Reshaping a minibinder against ribosomal protein bS6

Our target is the small ribosomal subunit protein bS6 from Alphaproteobacteria: MPLYEHVFISRQDLSNAQAESLVEHFGSVLADNGGKVVDSEYWGLKTMAYKINKNRKGHYAFLKTDAPAPAVQEMERLMRLHDDVMRVMTIKVDEHPEGPSIQMQKREERDNRRERR

We start from this helical minibinder of 70 residues: ESFRERLVRKLKEVEEETDDEKEIMKAYSIAFQAGRVQGVDMREFVEDLIKNGLLTMPSQRELAEKALAQ

A model of the two together, with the target as the first chain:
């Protein structure tokens, strides 16, 4: 069952809302091609160590996906053609996020008081 | 597999898929930038790349040196 991680960087001239719309847009492309966005994160406008096309900053976005390879390939194709997207990287991962028991083992502090409501 | 390890694996894959230096350097550039945003230790990342037989071109070493210099 293929899982992927995607990072893309969009040009600094976009508003935060425009950059977030790109995440939603590419998620829809993936869905239309039979994939699924498991999780997405907008990392914000970040100062970069080098300029990309005169940009000192870029909007970083992160997607975790569960999709067949053709769906990922189509999303990547559209990302690379998009005028606002400066860089894109896709990494295939072999494993799902760890199961509930693994996560529960790392954070088993059920005796902690002070319920947070 | 840590995010650092996934970046190393991705760069190995790219170098196996193509000999085009421009395409390889695009992959290196975003990998270093993504790693920095995610808090990957740049020295550990560079050490892992070297251990895996990567960073053999001068352009790649220049990129790594800039990343280490902050």
């Amino acid at each position: 069952m293929p899982l992927y991680e995607h990072v893309f960087i969009s040009r600094q001239d976009l508003s935060n809302a425009q950059a977030e719309s790109l995440v939603e847009h590419f998620g829809s492309v993936l869905a239309d091609n039979g994939g699924k966005v498991v999780d997405s994160e907008y990392w914000g406008l970040k100062t970069m160590a080098y300029k990309i096309n005169k940009n000192r900053k870029g909007h970083y976005a992160f997607l975790k996906t569960d999709a067949p390879a053709p769906a990922v390939q189509e999303m990547e194709r559209l990302m690379r053609l998009h005028d606002d997207v400066m860089r894109v990287m896709t990494i295939k991962v072999d494993e799902h996020p760890e199961g509930p028991s693994i996560q529960m083992q790392k954070r088993e502090e059920r005796d902690n008081r002070r319920e947070r409501r | 597999e840590s995010f650092r390890e996934r970046l190393v694996r991705k760069l190995k894959e790219v170098e196996e898929e193509t000999d085009d230096e421009k395409e390889i350097m695009k992959a290196y550039s975003i990998a270093f930038q993504a790693g920095r945003v995610q808090g990957v230790d740049m020295r550990e990342f560079v050490e892992d790349l070297i251990k895996n037989g990567l960073l053999t071109m001068p352009s790649q070493r220049e990129l790594a040196e800039k990343a280490l210099a902050q």

The site is a face of the target's beta sheet and its neighboring loops. The target offers a hydrophobic patch at V7, I9 and M89, aromatic rings at W43, Y50 and Y60, and charges at E5 and R87. Binder helix 2 lies against the sheet, helix 1 meets the target's strand from M89 to K92, and helix 4 reaches the target's Y50 loop.

Every structure and binding effect here is a computed prediction, with no measurement behind it. We compare each design with the best so far, which I call the working design.

We begin with R9->W, I30->W and V37->G: a large predicted regression from the working design. Originally, binder R9 hydrogen bonds to the backbone of target K92, I30 sits on the hydrophobic patch, and V37 rests against target W43, K46 and Y60. The variant cannot be placed reliably. Tryptophan may crowd the patch, and glycine may loosen the helix, but we cannot separate their effects.

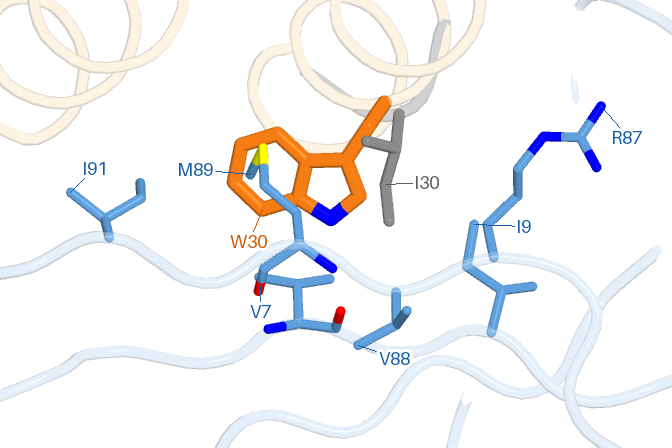
I30->W is overlaid on the earlier pose near target V7, I9 and M89, with the old side chain gray, the new one orange and target residues blue. In every panel, a dashed line is a polar contact in that particular model; the text counts only contacts that most of the models share.

The I30->E variant is expected to leave the binder far less able to bind. No dependable complex emerges, but this time only one position changes. Isoleucine covers target V7, I9 and M89, and burying a carboxylate there probably costs more than nearby target R87 can repay.

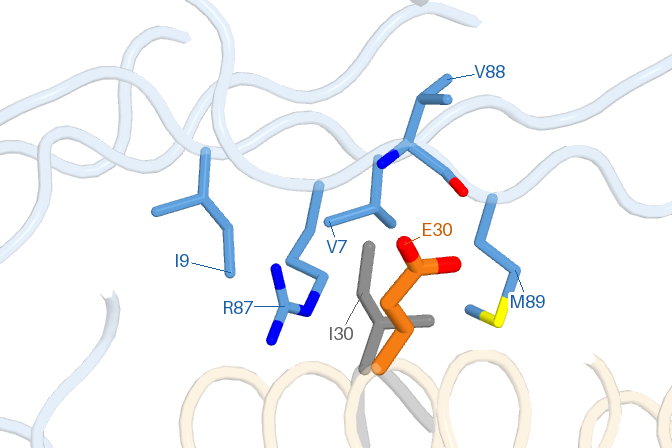
I30->E is overlaid on the earlier pose among target V7, I9, R87 and M89.

Modeling suggests that with L7->N, L63->I and K66->R, the binder loses much of its affinity. In the working design, L7 touches target M89, while L63 and K66 lean on target Y50. Polar asparagine may suit a methionine neighbor poorly, though the variant's placement is too uncertain to tell.

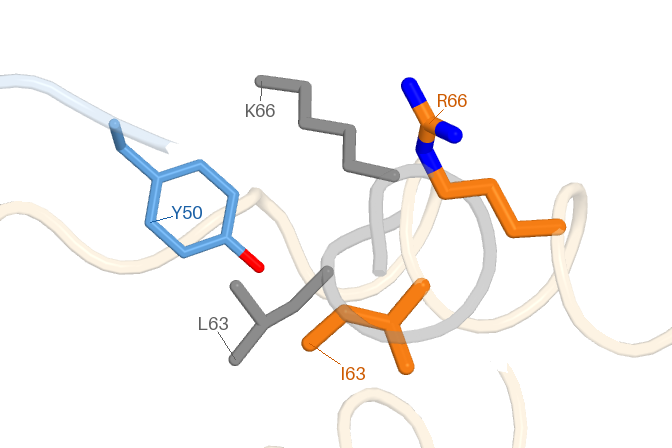
K66->R and L63->I are overlaid on the earlier pose beside target Y50.

Next come R6->K, L7->G and R9->H, all in helix 1: a steep predicted step backward. They alter the residues that form a salt bridge with target E5, touch M89 and bond to the K92 backbone. Again the binder finds no convincing position, so we cannot say which matters most.

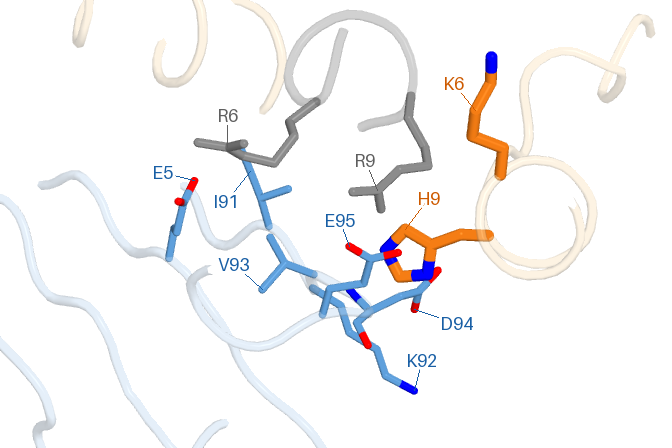
R6->K and R9->H are overlaid on the earlier pose near target E5, I91 and K92.

The A34->V variant is predicted to make the binder better able to bind. Alanine in helix 2 reaches only target V7, whereas valine also reaches M89. Its extra methyl groups plausibly fill spare room over the hydrophobic patch. Elsewhere, binder S29 and Q70 gain hydrogen bonds to the target's Y50 loop. We carry V34 forward.

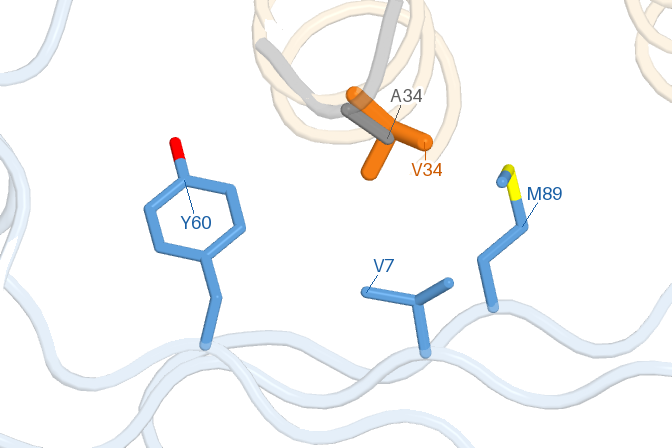
A34->V is shown with target V7, Y60 and M89.

Modeling suggests that upon R9->K, the binder loses affinity. Arginine hydrogen bonds to the backbone of target K92, while lysine finds no lasting partner. The charge is unchanged, so the lost bond probably reflects reach and geometry. We keep R9.

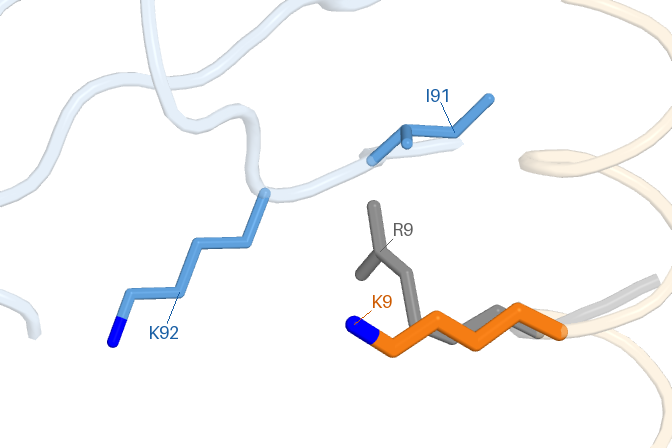
R9->K is shown beside target I91 and K92.

Now take S29->E, V37->L and Q38->E, in helix 2: a predicted improvement on the working design. Position 29 trades a hydrogen bond from its backbone to target Y50 for a salt bridge with target R87. Binder L37 keeps valine's partners, target W43, K46, Y60 and Q103. Binder E38 stays on target W43, adds S101 and I102, and bonds to the backbone of I102 and Q103, a natural role for a carboxylate. Any of these could help, and all three substitutions go forward.

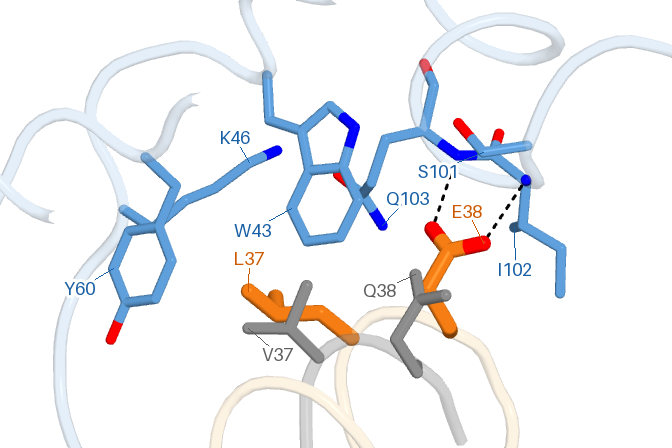
V37->L and Q38->E are shown with target W43, K46, Y60, I102 and Q103.

The variant with K26->R, E38->R and L63->Y is expected to bind far less well. Position 26 still holds a positive charge near target R87. Binder R38 keeps target W43 but loses the backbone bonds to I102 and Q103, perhaps because arginine cannot accept hydrogen bonds as glutamate does. Binder Y63 touches target Y50 without the hydrogen bond that leucine's backbone makes. The blame may be shared, and we keep none.

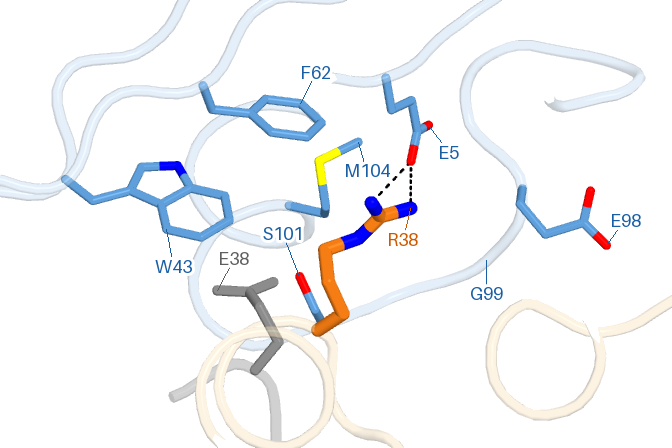
E38->R is shown with target E5, W43, F62 and S101.

Modeling suggests that with R9->T, G39->W and L63->Y, affinity falls sharply. Beforehand, R9 bonds to target K92, the loop residue G39 grazes target I102, and L63 rests on target Y50. Tryptophan might strain a loop that relies on glycine's flexibility, but we have no trustworthy complex to check.

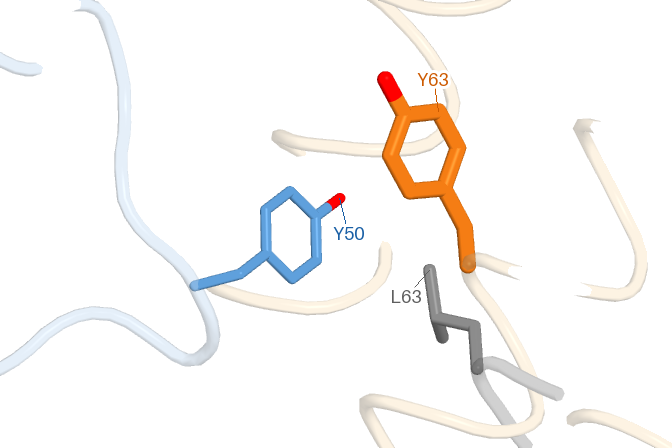
L63->Y is shown beside target Y50.

Here is R9->K again, in the current background: essentially no predicted change from the working design. Lysine again gives up the bond to target K92, so that bond seems dispensable here. The contacts do not explain why the two backgrounds respond differently. R9 stays.

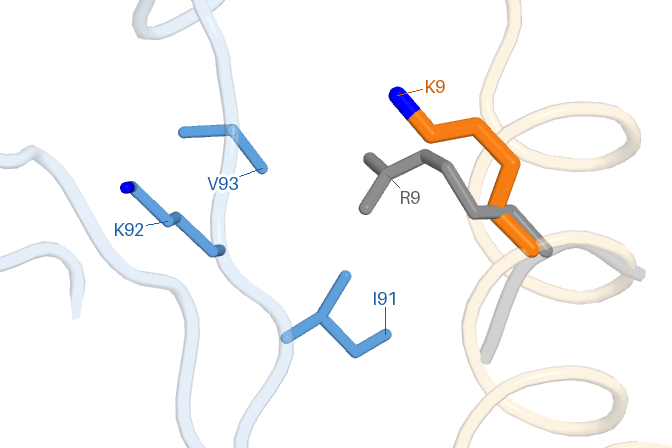
R9->K is shown with target I91, K92 and V93.

The Q33->H variant is predicted to leave the binder less able to bind. Like glutamine, histidine in this helix 2 position bonds to the backbone of target T47 and touches M48 and Y60. It even adds a hydrogen bond to Y60, so the contacts leave the loss unexplained. An extra bond is no guarantee of a gain, and we retain Q33.

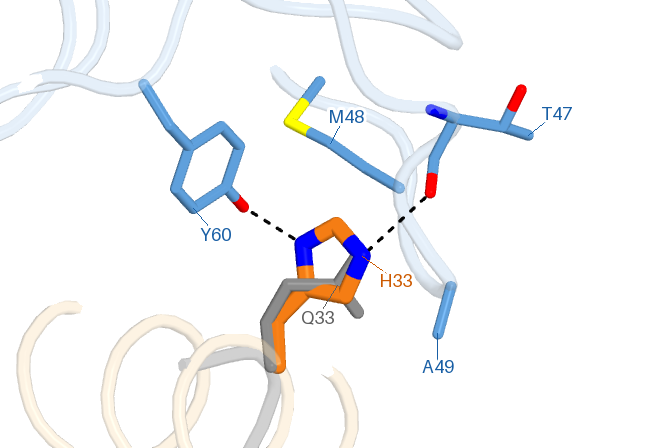
Q33->H is shown with target T47, M48, A49 and Y60.

Modeling suggests that upon A67->Y, the binder gains affinity. Alanine in helix 4 only brushes target Y50, while tyrosine settles against A49, and the ring probably helps by covering more of that loop. Elsewhere, binder F3 meets target F62, and binder R36 bonds to the backbone of target T47. Y67 joins the working design.

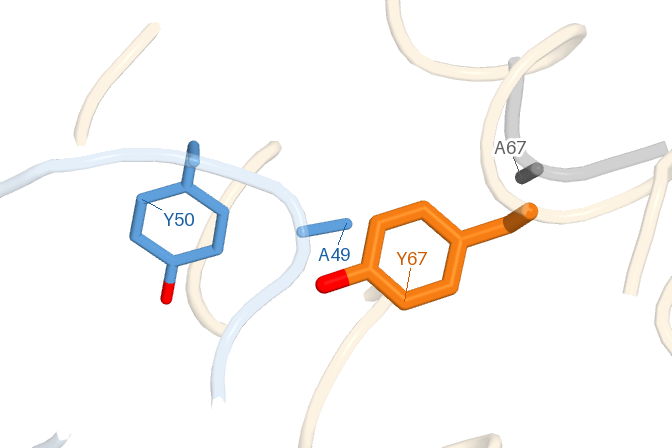
A67->Y is shown beside target A49 and Y50.

Then comes K10->Y, in helix 1: a large predicted regression. Lysine lies along target M89, T90 and I91 and hydrogen bonds to the T90 backbone. Tyrosine keeps M89 and I91 but loses T90 altogether. A flexible carbon chain ending in an amine seems to fit this strand better than a rigid ring does.

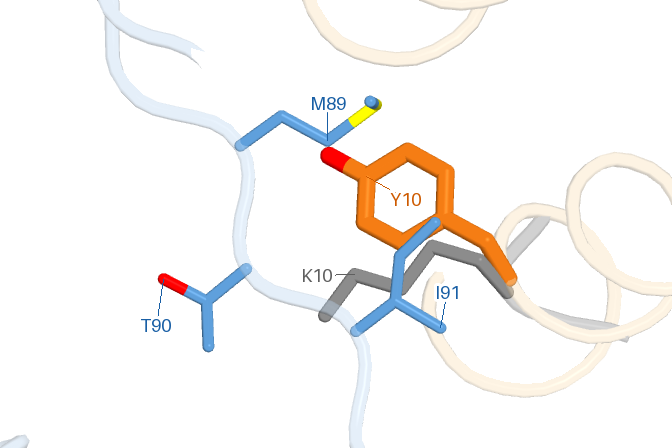
K10->Y is shown against target M89, T90 and I91.

The L37->V variant, which restores the starting residue, is expected to bind much more weakly. Valine keeps target W43, K46 and Q103 but no longer reaches Y60, and the binder also loses hydrogen bonds to target T47 and Y50. The smaller side chain may underfill this spot. That hints that leucine contributes to the earlier gain from three substitutions, and it stays.

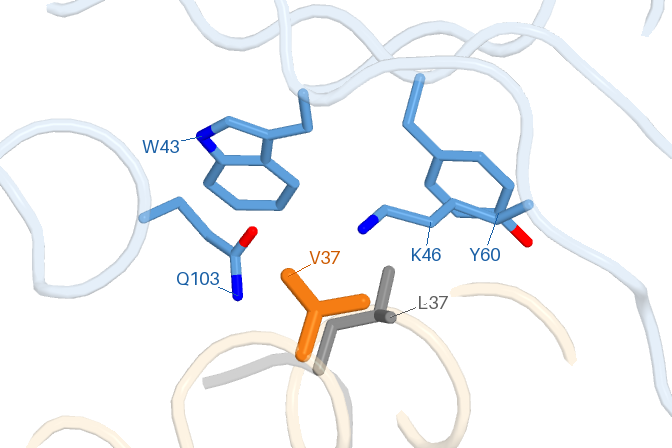
L37->V is shown with target W43, K46, Y60 and Q103.

Modeling suggests that with F3->K, R9->K and E38->L, the binder loses a great deal of affinity. In the working design, F3 touches target F62, R9 bonds to target K92, and E38 bonds to target I102 and Q103. No reliable arrangement emerges for the variant. Since R9->K alone is milder, I suspect the other two, but neither is tested alone.

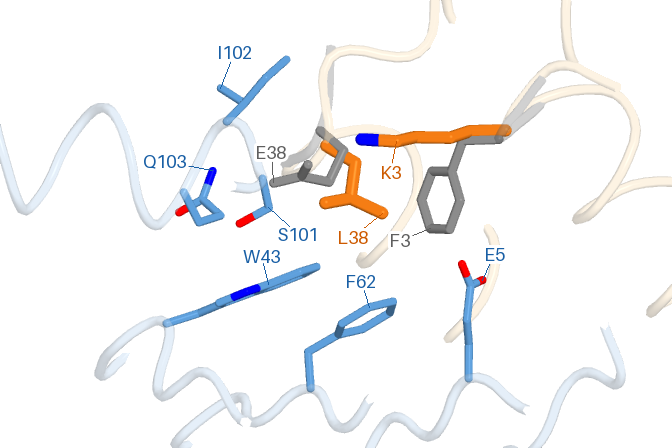
E38->L and F3->K are overlaid on the earlier pose near target W43, F62, I102 and Q103.

Consider E29->D: a large predicted setback. In the current working design, E29 lies against target Y50 and hydrogen bonds to it through its own backbone. Aspartate, one methylene shorter, pairs with target R87 instead, and binder Q33 loses its bond to target T47. Glutamate also pairs with R87 in some designs, so the likelier problem is lost reach toward the loop.

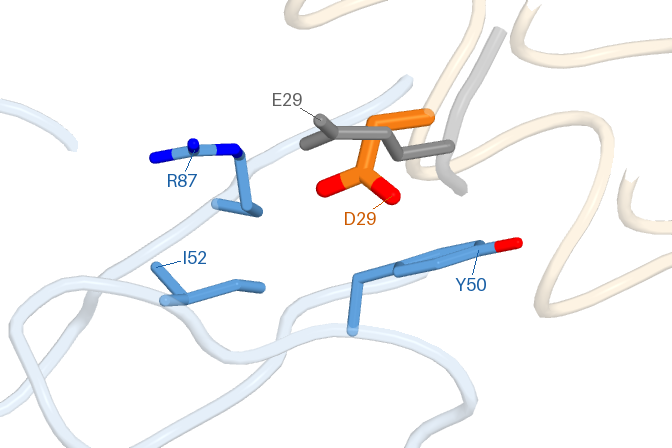
E29->D is shown with target Y50, I52 and R87.

The variant with K26->M, L37->I and K66->Y is predicted to leave the binder better able to bind. Methionine removes a positive charge beside target R87 and nestles against Y50, I52 and R87, while binder E23 gains a salt bridge to that arginine. Binder I37 keeps target W43 and K46 but gives up Y60 and Q103, so reaching Y60 from here appears optional. Binder Y66 rests on target A49, which lysine only skims. Less repulsion and better loop coverage are plausible reasons, though no substitution can claim the credit alone. We keep all three.

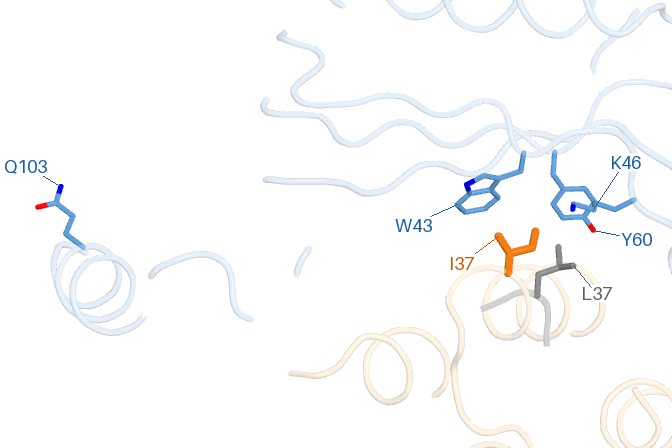
L37->I is shown with target W43, K46, Y60 and Q103.

That gives the best design overall: ESFRERLVRKLKEVEEETDDEKEIMMAYEIAFQVGRIEGVDMREFVEDLIKNGLLTMPSQRELAEYYLAQ

It differs from the start by K26->M, S29->E, A34->V, V37->I, Q38->E, K66->Y and A67->Y. It is predicted to bind far better, and its modeled interface is confident.

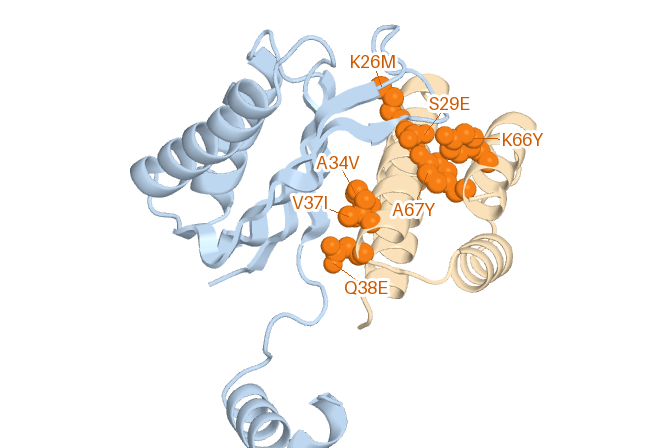
The whole final complex is shown with the target pale blue, the binder pale orange and side chains that differ from the start as orange spheres.

So what does this target want? The predictions favor a helix 2 that lays aliphatic side chains on the sheet: I30 on target V7, I9 and M89, V34 beside it, and leucine or isoleucine at 37 against target W43 and K46. Toward the target's T47 to I52 loop, they favor the reach of binder E29 and Q33, which both end up bonded to its backbone, and, as part of a group, an uncharged M26 beside target R87.

On the flanks, the predictions favor keeping binder K10 on the backbone of target T90. Binder R6 retains its salt bridge to target E5, while the benefit of R9 depends on the background. Tyrosines at 66 and 67 and glutamate at 38 belong to favored designs, although in the final complex Y67 has no steady contact, and E38 rests on target W43, near the like charge of E41, without its earlier backbone bonds.

The predictions argue against a negative charge at binder position 30, a ring in place of K10 or Q33, and shorter side chains at 29 or 37. On this surface, even a single missing methylene can carry a large predicted cost.